The target is a bacterial DUF5069 domain-containing protein.

Target sequence: MDLRTSRPRSPYATVGGIRFLPRTIDKMRAHLSGTAGDYVAHTGASRTIFRLFGISSGTFEEIVKANQTDEEILVALMGVKKLTPAEIDRFSNGLFMRVACWWLRNDCDPS

Starting nanobody, numbered sequentially along the chain rather than by an antibody scheme: QVQLQESGGGLVQAGGSLRLSCTYSGQVFFILSIGWFRQAPGKERETVATINSDRRTGQYADAVKGRFTISRDNAKDTVYLEMNSLKPEDTAVYYCASFDLDYDGTVETNWGQGTQVTVSS

Predicted complex (target, then binder):
């Protein structure tokens, strides 16, 4: 993905019910390809995903590098820290995530 | 609690340049946005330039586009405003502010004390 000419997925989008995860994956894929442009992959909003799984940005980078699909990335993340449906719901539908998603709502791929 | 400190203001002639600095400290998990605001005497405070958490460059008010540049240095916990081609209408107190998201979903707005910029004709 080339984020010099496009925008990452919506902060509201989900993989496995986890908001921000598609957006975080998009930014890391662009970083690995040298096409992140103005976006930051190792900090900023990506830190919410790193904190959720208890991993470093470097560990997330290696997981994204080693896996081709969003679903494979999620399986790898769950291998580091298994999240229950209740934990996913609290993260994705809690007030923190709703505010963060609203703040970033217009800085995303319109599709 | 986030604390913000501005510096770099002063008196400059029209056409001149200034660089404002805003150093932030304290514990913060997630800065939604940080930037520069200004207030001229008798006017309401207005946005000058902001950077959101996912970007390295900022958004600008129309009045300053092409003349001002906001940037961030994460190693120094500092946000800058490079002001070029200054005009008398840029005269104002310039404030740094952050919009910080706490773990409980509360957005806290934190303001610096301001730095005076005076542009003489």
């Amino acid at each position: 993905m080339d984020l010099r000419t496009s925008r990452p997925r919506s902060p509201y989008a989900t993989v496995g019910g986890i908001r921000f995860l598609p957006r975080t994956i998009d930014k890391m894929r662009a970083h690995l390809s040298g096409t992140a442009g103005d976006y930051v992959a190792h900090t900023g909003a990506s830190r919410t995903i790193f904190r959720l799984f208890g991993i470093s940005s470097g560990t997330f980078e290696e997981i994204v590098k080693a896996n081709q699909t969003d679903e494979e990335i999620l399986v790898a993340l769950m291998g580091v820290k298994k999240l229950t449906p209740a934990e996913i719901d609290r993260f994705s539908n809690g007030l923190f995530m709703r505010v963060a998603c609203w703040w970033l709502r217009n800085d995303c791929d319109p599709s | 609690q986030v604390q913000l400190q501005e510096s770099g203001g002063g008196l400059v002639q029209a056409g001149g340049s200034l660089r404002l600095s805003c150093t932030y400290s304290g514990q913060v998990f997630f800065i939604l946005s940080i930037g520069w605001f200004r207030q001229a005497p008798g006017k309401e405070r207005e946005t000058v330039a902001t950077i959101n958490s996912d970007r390295r460059t900022g958004q600008y008010a129309d009045a300053v586009k092409g003349r001002f540049t906001i940037s961030r240095d994460n190693a120094k916990d500092t946000v800058y405003l490079e002001m070029n081609s200054l005009k008398p209408e840029d005269t104002a107190v310039y404030y740094c502010a952050s919009f910080d998201l706490d773990y409980d979903g509360t957005v806290e707005t934190n303001w610096g004390q301001g730095t005076q910029v005076t542009v003489s004709s």

All structures and effects on binding described here were computed, and none has been tested experimentally.

## Trial 1: Phe99Met

The binder bearing Phe99Met in CDR3 was predicted to outperform the starting design. Both side chains lay against the target's helical Trp103, and the binder's Asp54 gained a contact with target Ala45. Flexible methionine may have fitted the indole ring more comfortably, though the contacts hardly distinguished the two. This variant became the incumbent, the design to beat.

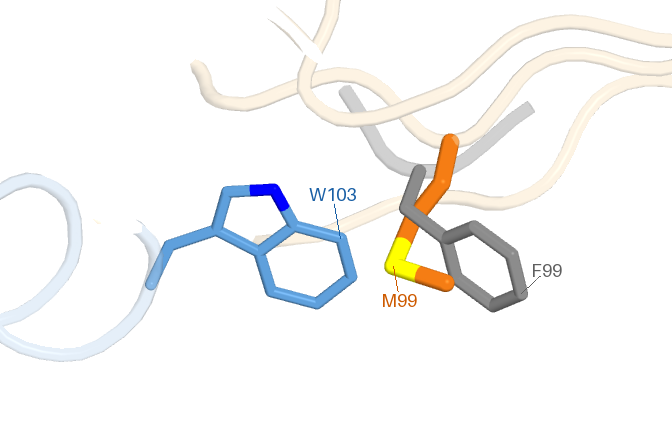
Phe99Met beside target Trp103, with the old side chain gray, the new one orange and target residues blue. Dashes in these pictures mark polar contacts in a single prediction; the description keeps to bonds found in a majority of the models.

## Trial 2: Arg55Tyr and Asp102Met

With Arg55Tyr in CDR2 and Asp102Met in CDR3, predicted affinity fell far below the incumbent's. No reliable binding arrangement emerged. Arg55 had formed salt bridges with the target's loop residues Asp38 and Asp107 and a hydrogen bond with its Tyr39, whereas Asp102 had only grazed target Phe96. Losing the positive charge was the likelier cause, but the pair could not show that.

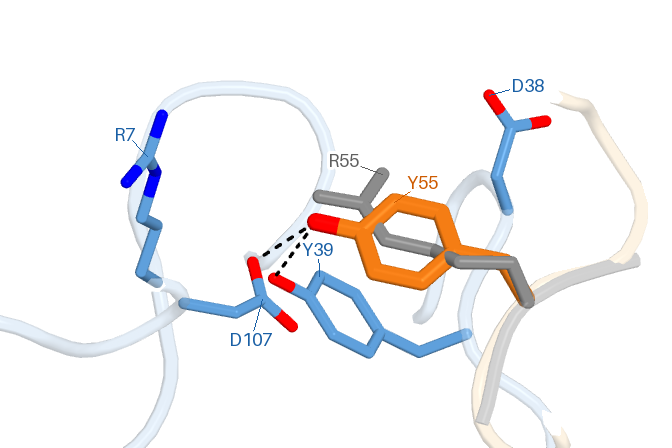
Arg55Tyr with target Arg7, Asp38, Tyr39 and Asp107.

## Trial 3: Asp54Ile and Gly105Glu

The computed verdict on Asp54Ile in CDR2 with Gly105Glu in CDR3 was strongly detrimental. The binder could not be placed with confidence. Asp54 had paired with the target's helical Arg23 and Lys27, which isoleucine cannot do. Glutamate also put a charge where Gly105 had skimmed the target's nonpolar Leu95, Phe96 and Val99. Either could have been costly.

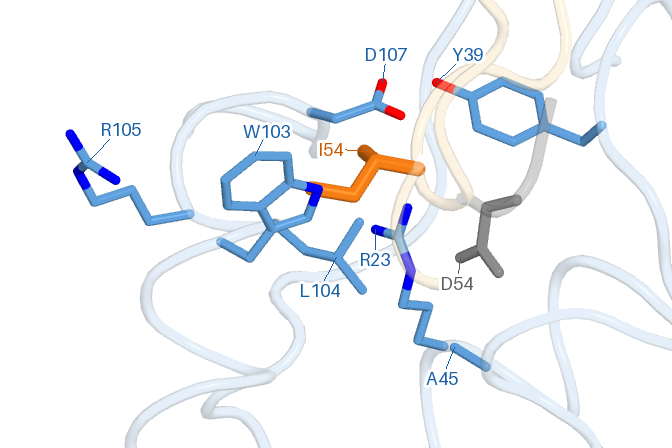
Asp54Ile laid onto the earlier design's pose, with target Arg23, Tyr39, Ala45, Trp103, Leu104, Arg105 and Asp107.

## Trial 4: Leu32Phe and Thr57Arg

With Leu32Phe in CDR1 and Thr57Arg in CDR2, engagement with the target likely faded in the model. Phe32 reached beyond target Trp103 to Ala45, Phe96 and Leu104, but lost the backbone hydrogen bond to Trp103. Arg57 traded threonine's side-chain hydrogen bond to target Asp38 for a salt bridge.

The binder shifted, parting its Phe29 from target Phe96 and its Phe30 from target Ala100. The larger side chains may have won their new contacts at the expense of the existing fit.

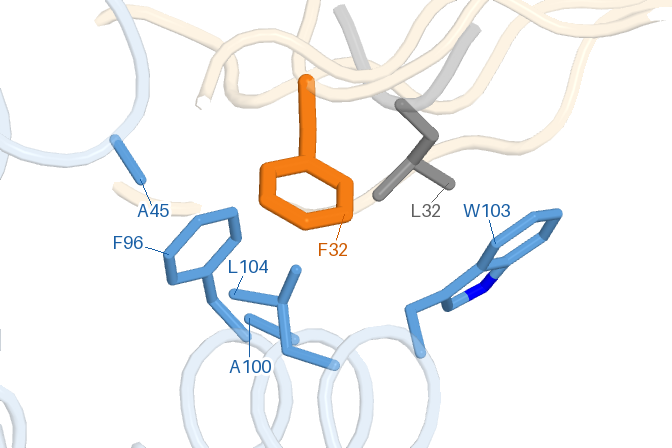
Leu32Phe among target Ala45, Phe96, Ala100, Trp103 and Leu104.

## Trial 5: Leu32Phe and Arg55Phe

The binder bearing Leu32Phe and Arg55Phe was predicted to underperform the incumbent by a wide margin. Its position on the target was unresolved. Phe32 had still allowed docking in the previous trial, so suspicion fell on Phe55, which could not replace arginine's salt bridges to target Asp38 and Asp107.

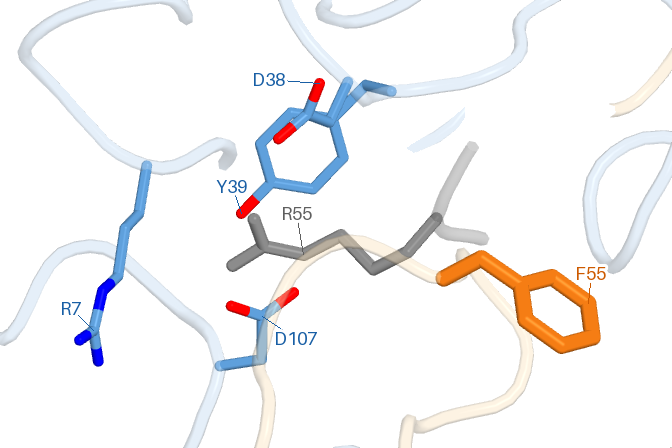
Arg55Phe with target Arg7, Asp38, Tyr39 and Asp107.

## Trial 6: Arg55Asn

Arg55Asn alone sharply decreased predicted affinity relative to the incumbent. Again there was no dependable model of the complex. Asparagine can form hydrogen bonds, but it is short and neutral. The target's Asp38 and Asp107 apparently called for arginine's reach and charge, even with the like-charged target Arg7 nearby.

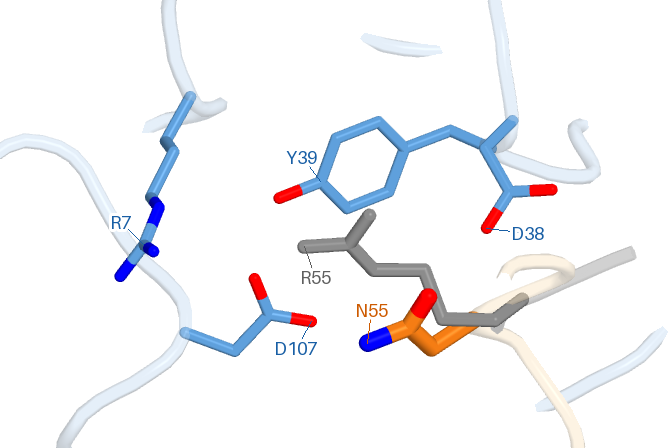
Arg55Asn laid onto the earlier design's pose, with target Arg7, Asp38, Tyr39 and Asp107.

## Trial 7: Asp54Glu and Gly105Trp

The combination of Asp54Glu and Gly105Trp was computed to be detrimental. Glu54 kept the salt bridges to target Arg23 and Lys27 and the hydrogen bonds to the backbone of Val40 and Ala45, while its packing moved from Ala45 to Leu104. Trp105 rested against target Leu95 and Phe96.

In CDR1, however, Phe30 left target Ala100 and Leu32 lost its backbone hydrogen bond to target Trp103. Added bulk at either mutated site may have unsettled that loop.

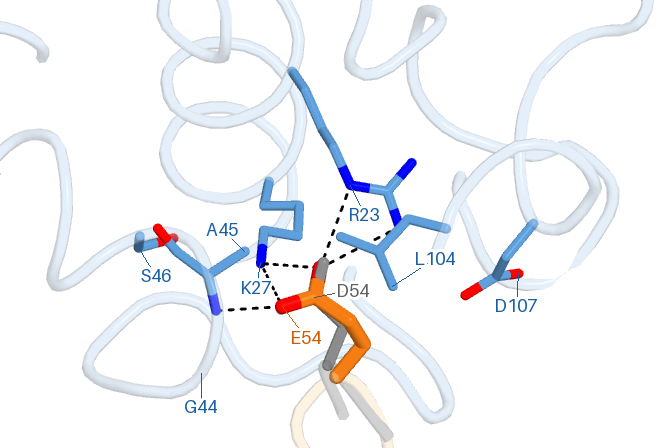
Asp54Glu with target Arg23, Lys27, Gly44, Ala45, Ser46, Leu104 and Asp107.

## Trial 8: Asp54Thr and Tyr103Phe

With Asp54Thr and the CDR3 mutation Tyr103Phe, modeled engagement likely faded a great deal. Thr54 gave up the contacts with target Arg23, Lys27, Val40 and Ala45 and settled by Trp103, Leu104 and Asp107. The binder's Phe103 met target Arg51, where tyrosine had only brushed Phe96.

As the binder moved, its Arg55 lost the salt bridge to target Asp38 and the hydrogen bond to Tyr39. This suggested that Asp54 helped hold its neighbor in place.

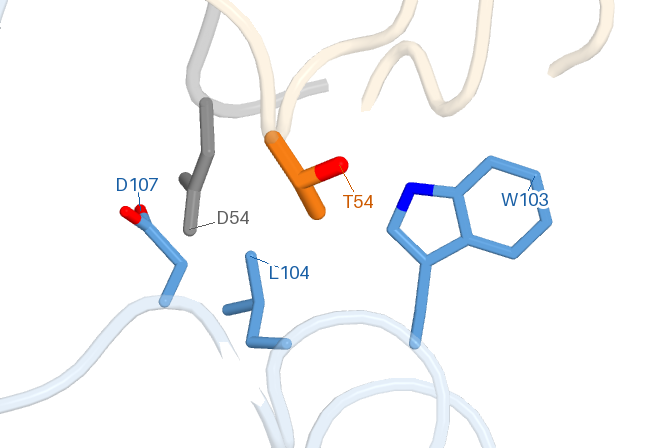
Asp54Thr with target Trp103, Leu104 and Asp107, the old binder laid onto the new pose.

## Trial 9: Phe30Leu and Leu32Met

The binder bearing Phe30Leu and Leu32Met, both in CDR1, outperformed the incumbent in the predictions. Phe30 had touched target Gly44, Ala45, Phe96 and Ala100; leucine kept Phe96 and picked up Trp103. Met32 stayed against target Trp103 without the backbone hydrogen bond, and the binder's Met99 lost contact with that ring.

Both side chains remained hydrophobic, suiting this helical surface, but the contacts did not account for the gain. Both mutations were carried forward.

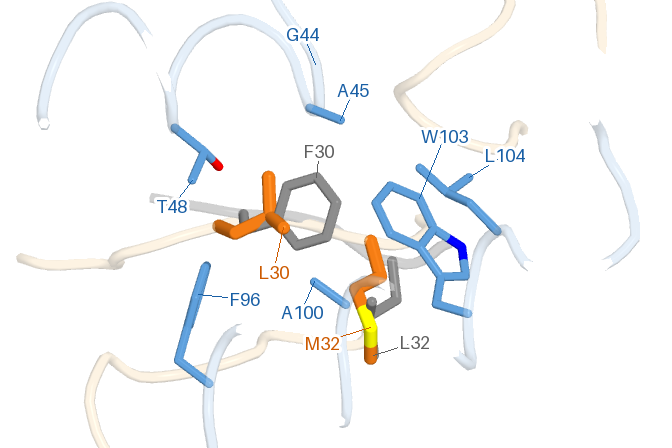
Phe30Leu and Leu32Met with target Gly44, Ala45, Thr48, Phe96, Ala100, Trp103 and Leu104.

## Trial 10: Asp104Trp

Asp104Trp in CDR3 decreased predicted affinity relative to the new incumbent. The aspartate had lain at the fringe of target Leu95 and Phe96, and tryptophan found no lasting partner. The binder's Leu30 lost target Phe96, its Leu101 lost Ala100, and its Phe29 exchanged a backbone hydrogen bond with Arg51 for one with Arg47. The ring seemed to disturb the interface without adding to it.

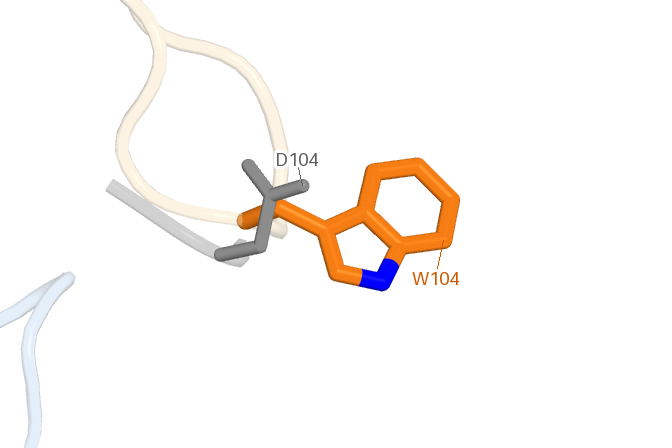
Asp104Trp, with no target residue close enough to be drawn.

## Trial 11: Arg55Leu

The computed verdict on Arg55Leu was severely detrimental. Leucine still leaned against target Asp38 and Tyr39, but arginine's salt bridges and hydrogen bond were gone. The binder's Arg56 and Thr57 also lost backbone hydrogen bonds to target Asp38. Filling the space was evidently not enough, and the charge probably secured this whole stretch of CDR2.

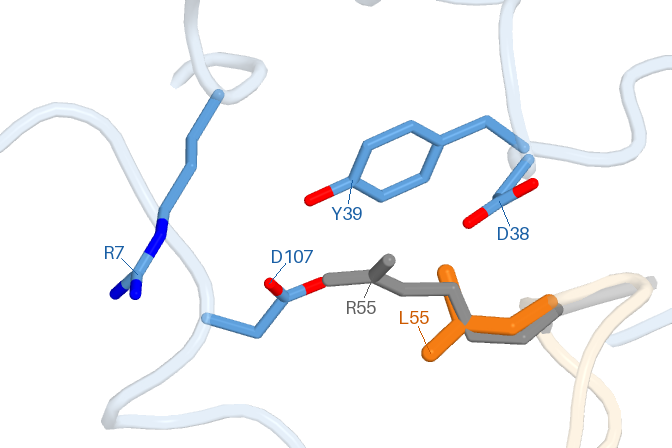
Arg55Leu with target Arg7, Asp38, Tyr39 and Asp107.

## Trial 12: Phe29Asp and Gly105Tyr

With Phe29Asp in CDR1 and Gly105Tyr, engagement was expected to fade steeply. Asp29 gained a salt bridge to target Arg51 and touched Arg47, but surrendered phenylalanine's packing against Arg51 and Phe96 and its backbone hydrogen bond. Tyr105 contacted target Leu95 and Phe96, while the binder's Leu30 and Asn52 came away from target Trp103. The new charge pair did not offset the losses, which could not be assigned to one mutation.

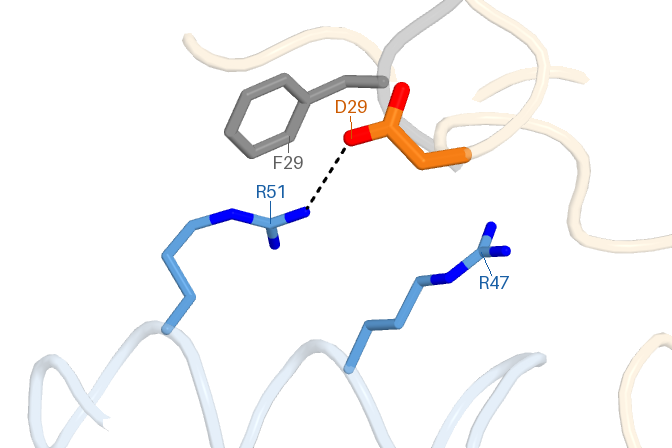
Phe29Asp with target Arg47 and Arg51, the old binder laid onto the new pose.

## Trial 13: Asp54His and Arg55Tyr

The binder bearing Asp54His and Arg55Tyr was predicted to fall far short of the incumbent. No credible docking was found. The mutations removed the binder's charged partners for target Arg23 and Lys27 and for Asp38 and Asp107 together, probably leaving CDR2 with little to orient it.

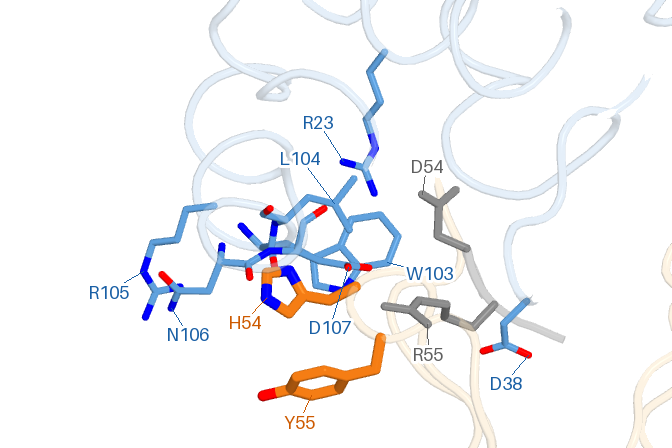
Asp54His and Arg55Tyr laid onto the earlier design's pose, with target Arg23, Asp38, Trp103, Leu104, Arg105, Asn106 and Asp107.

## Trial 14: Leu30Phe and Ser53Thr

With Leu30Phe and the CDR2 mutation Ser53Thr, predicted affinity rose far above the incumbent's. The restored Phe30 spanned target Phe20, Ala45, Phe96 and Ala100. Ser53 had made only glancing contacts, whereas threonine nestled against target Gly44 and Ala45 and hydrogen-bonded to Trp103. The binder's Met99 also regained target Trp103.

Threonine's extra methyl group plausibly filled a small gap and steadied its hydroxyl, although neither mutation was tested alone. Both were carried forward, alongside Met32 and Met99.

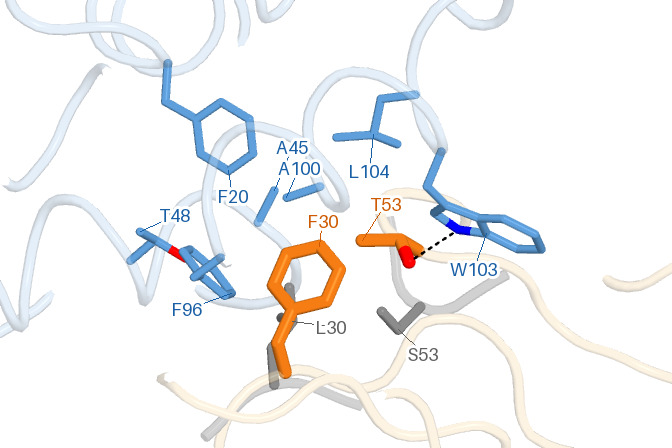
Leu30Phe and Ser53Thr with target Phe20, Ala45, Thr48, Phe96, Ala100, Trp103 and Leu104.

## Trial 15: Gly105Ile

On its own, Gly105Ile was computed to be highly detrimental. Isoleucine made contact with target Leu95 and Phe96, a reasonable chemical match. Yet the binder's Thr53 lifted off target Gly44 and Ala45, and its Phe29 lost the backbone hydrogen bond to target Arg51. Every variant replacing Gly105 had fared worse, suggesting that CDR3 needed glycine's small size or backbone freedom.

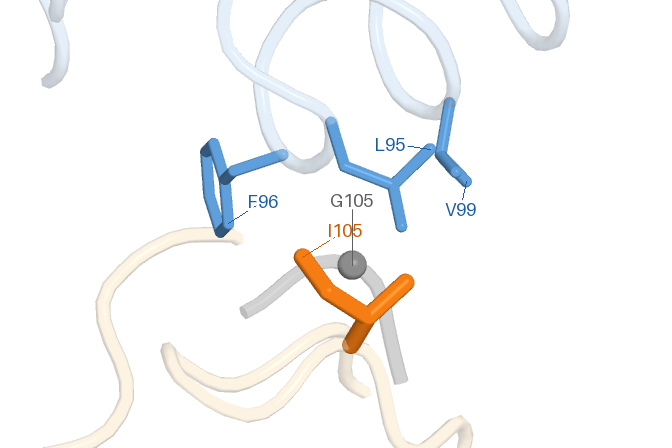
Gly105Ile beside target Leu95, Phe96 and Val99.

## Trial 16: Phe29Asp

With Phe29Asp alone, modeled engagement likely weakened. The backbone hydrogen bond to target Arg51 survived, but the packing against Arg51 and Phe96 disappeared, and this time Asp29 formed no salt bridge. One arose between the binder's Asp77 and target Arg47 without making up the difference. Despite the nearby arginines, this site appeared to prefer a ring to an acid.

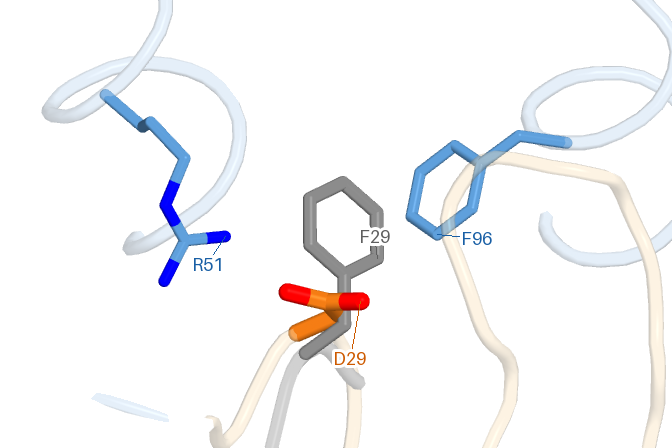
Phe29Asp with target Arg51 and Phe96.

## Trial 17: Phe29Leu and Asp54His

The binder bearing Phe29Leu and Asp54His was predicted to underperform the incumbent badly. Leu29 kept target Phe96 but exchanged Arg51 for Arg47. His54 lay by target Leu104 and Asp107, without aspartate's salt bridges or hydrogen bonds, and the binder's Thr53 lost its hold on target Gly44, Ala45 and Trp103. The disruption of CDR2 pointed to His54, though Leu29 may have contributed.

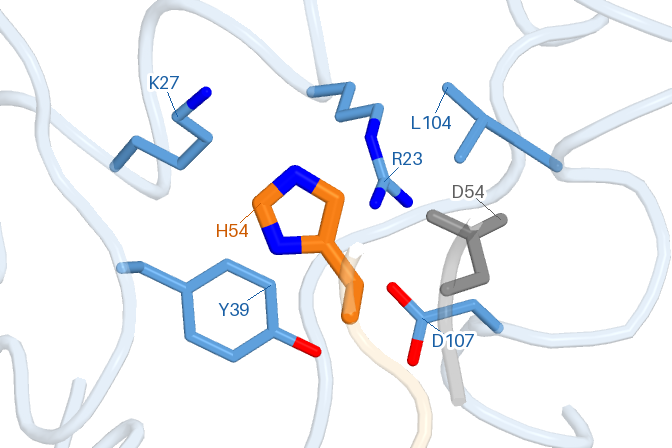
Asp54His with target Arg23, Lys27, Tyr39, Leu104 and Asp107, the old binder laid onto the new pose.

## What the target wants

The best design came from trial 14 and carried Leu32Met, Ser53Thr and Phe99Met, with position 30 back at phenylalanine. It was predicted to bind far better than the starting nanobody, through a confidently modeled interface.

Final sequence: QVQLQESGGGLVQAGGSLRLSCTYSGQVFFIMSIGWFRQAPGKERETVATINTDRRTGQYADAVKGRFTISRDNAKDTVYLEMNSLKPEDTAVYYCASMDLDYDGTVETNWGQGTQVTVSS

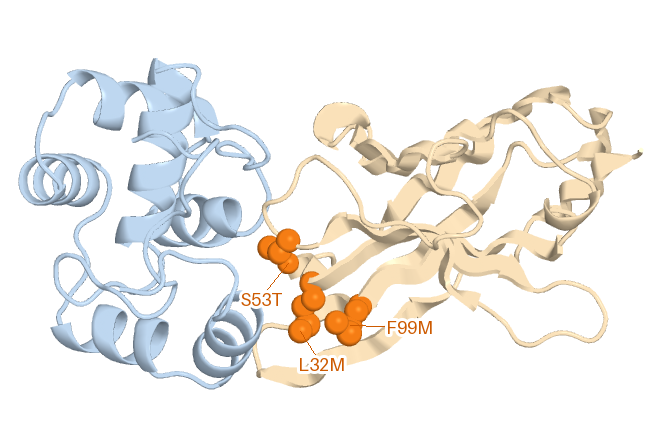
The final complex, with the target pale blue, the binder pale orange and side chains that differ from the start as orange spheres.

The predictions favor a pair of opposite charges in CDR2: Asp54 facing target Arg23 and Lys27, and Arg55 facing target Asp38 and Asp107. The evidence is firmest for Arg55, since Asp54 was only ever changed with another residue. Beside them, the binder's Arg56 and Thr57 hydrogen-bond to target Asp38, and the small, branched Thr53 links target Gly44 and Ala45 with Trp103.

Over the target's helices, the predictions favor hydrophobic side chains. The binder's Phe29 covers target Arg51 and Phe96, its Phe30 sits among Phe20, Ala45, Phe96 and Ala100, and its Leu101 meets Phe96, Val99 and Ala100. Flexible methionines at binder positions 32 and 99 lie against target Trp103.

They argue against neutral residues at binder positions 54 and 55, an acid at 29, tryptophan at 104 and replacing Gly105. New contacts at the edge of this interface repeatedly came with the loss of established ones, so the predictions favor modest changes that leave CDR1 and CDR2 seated.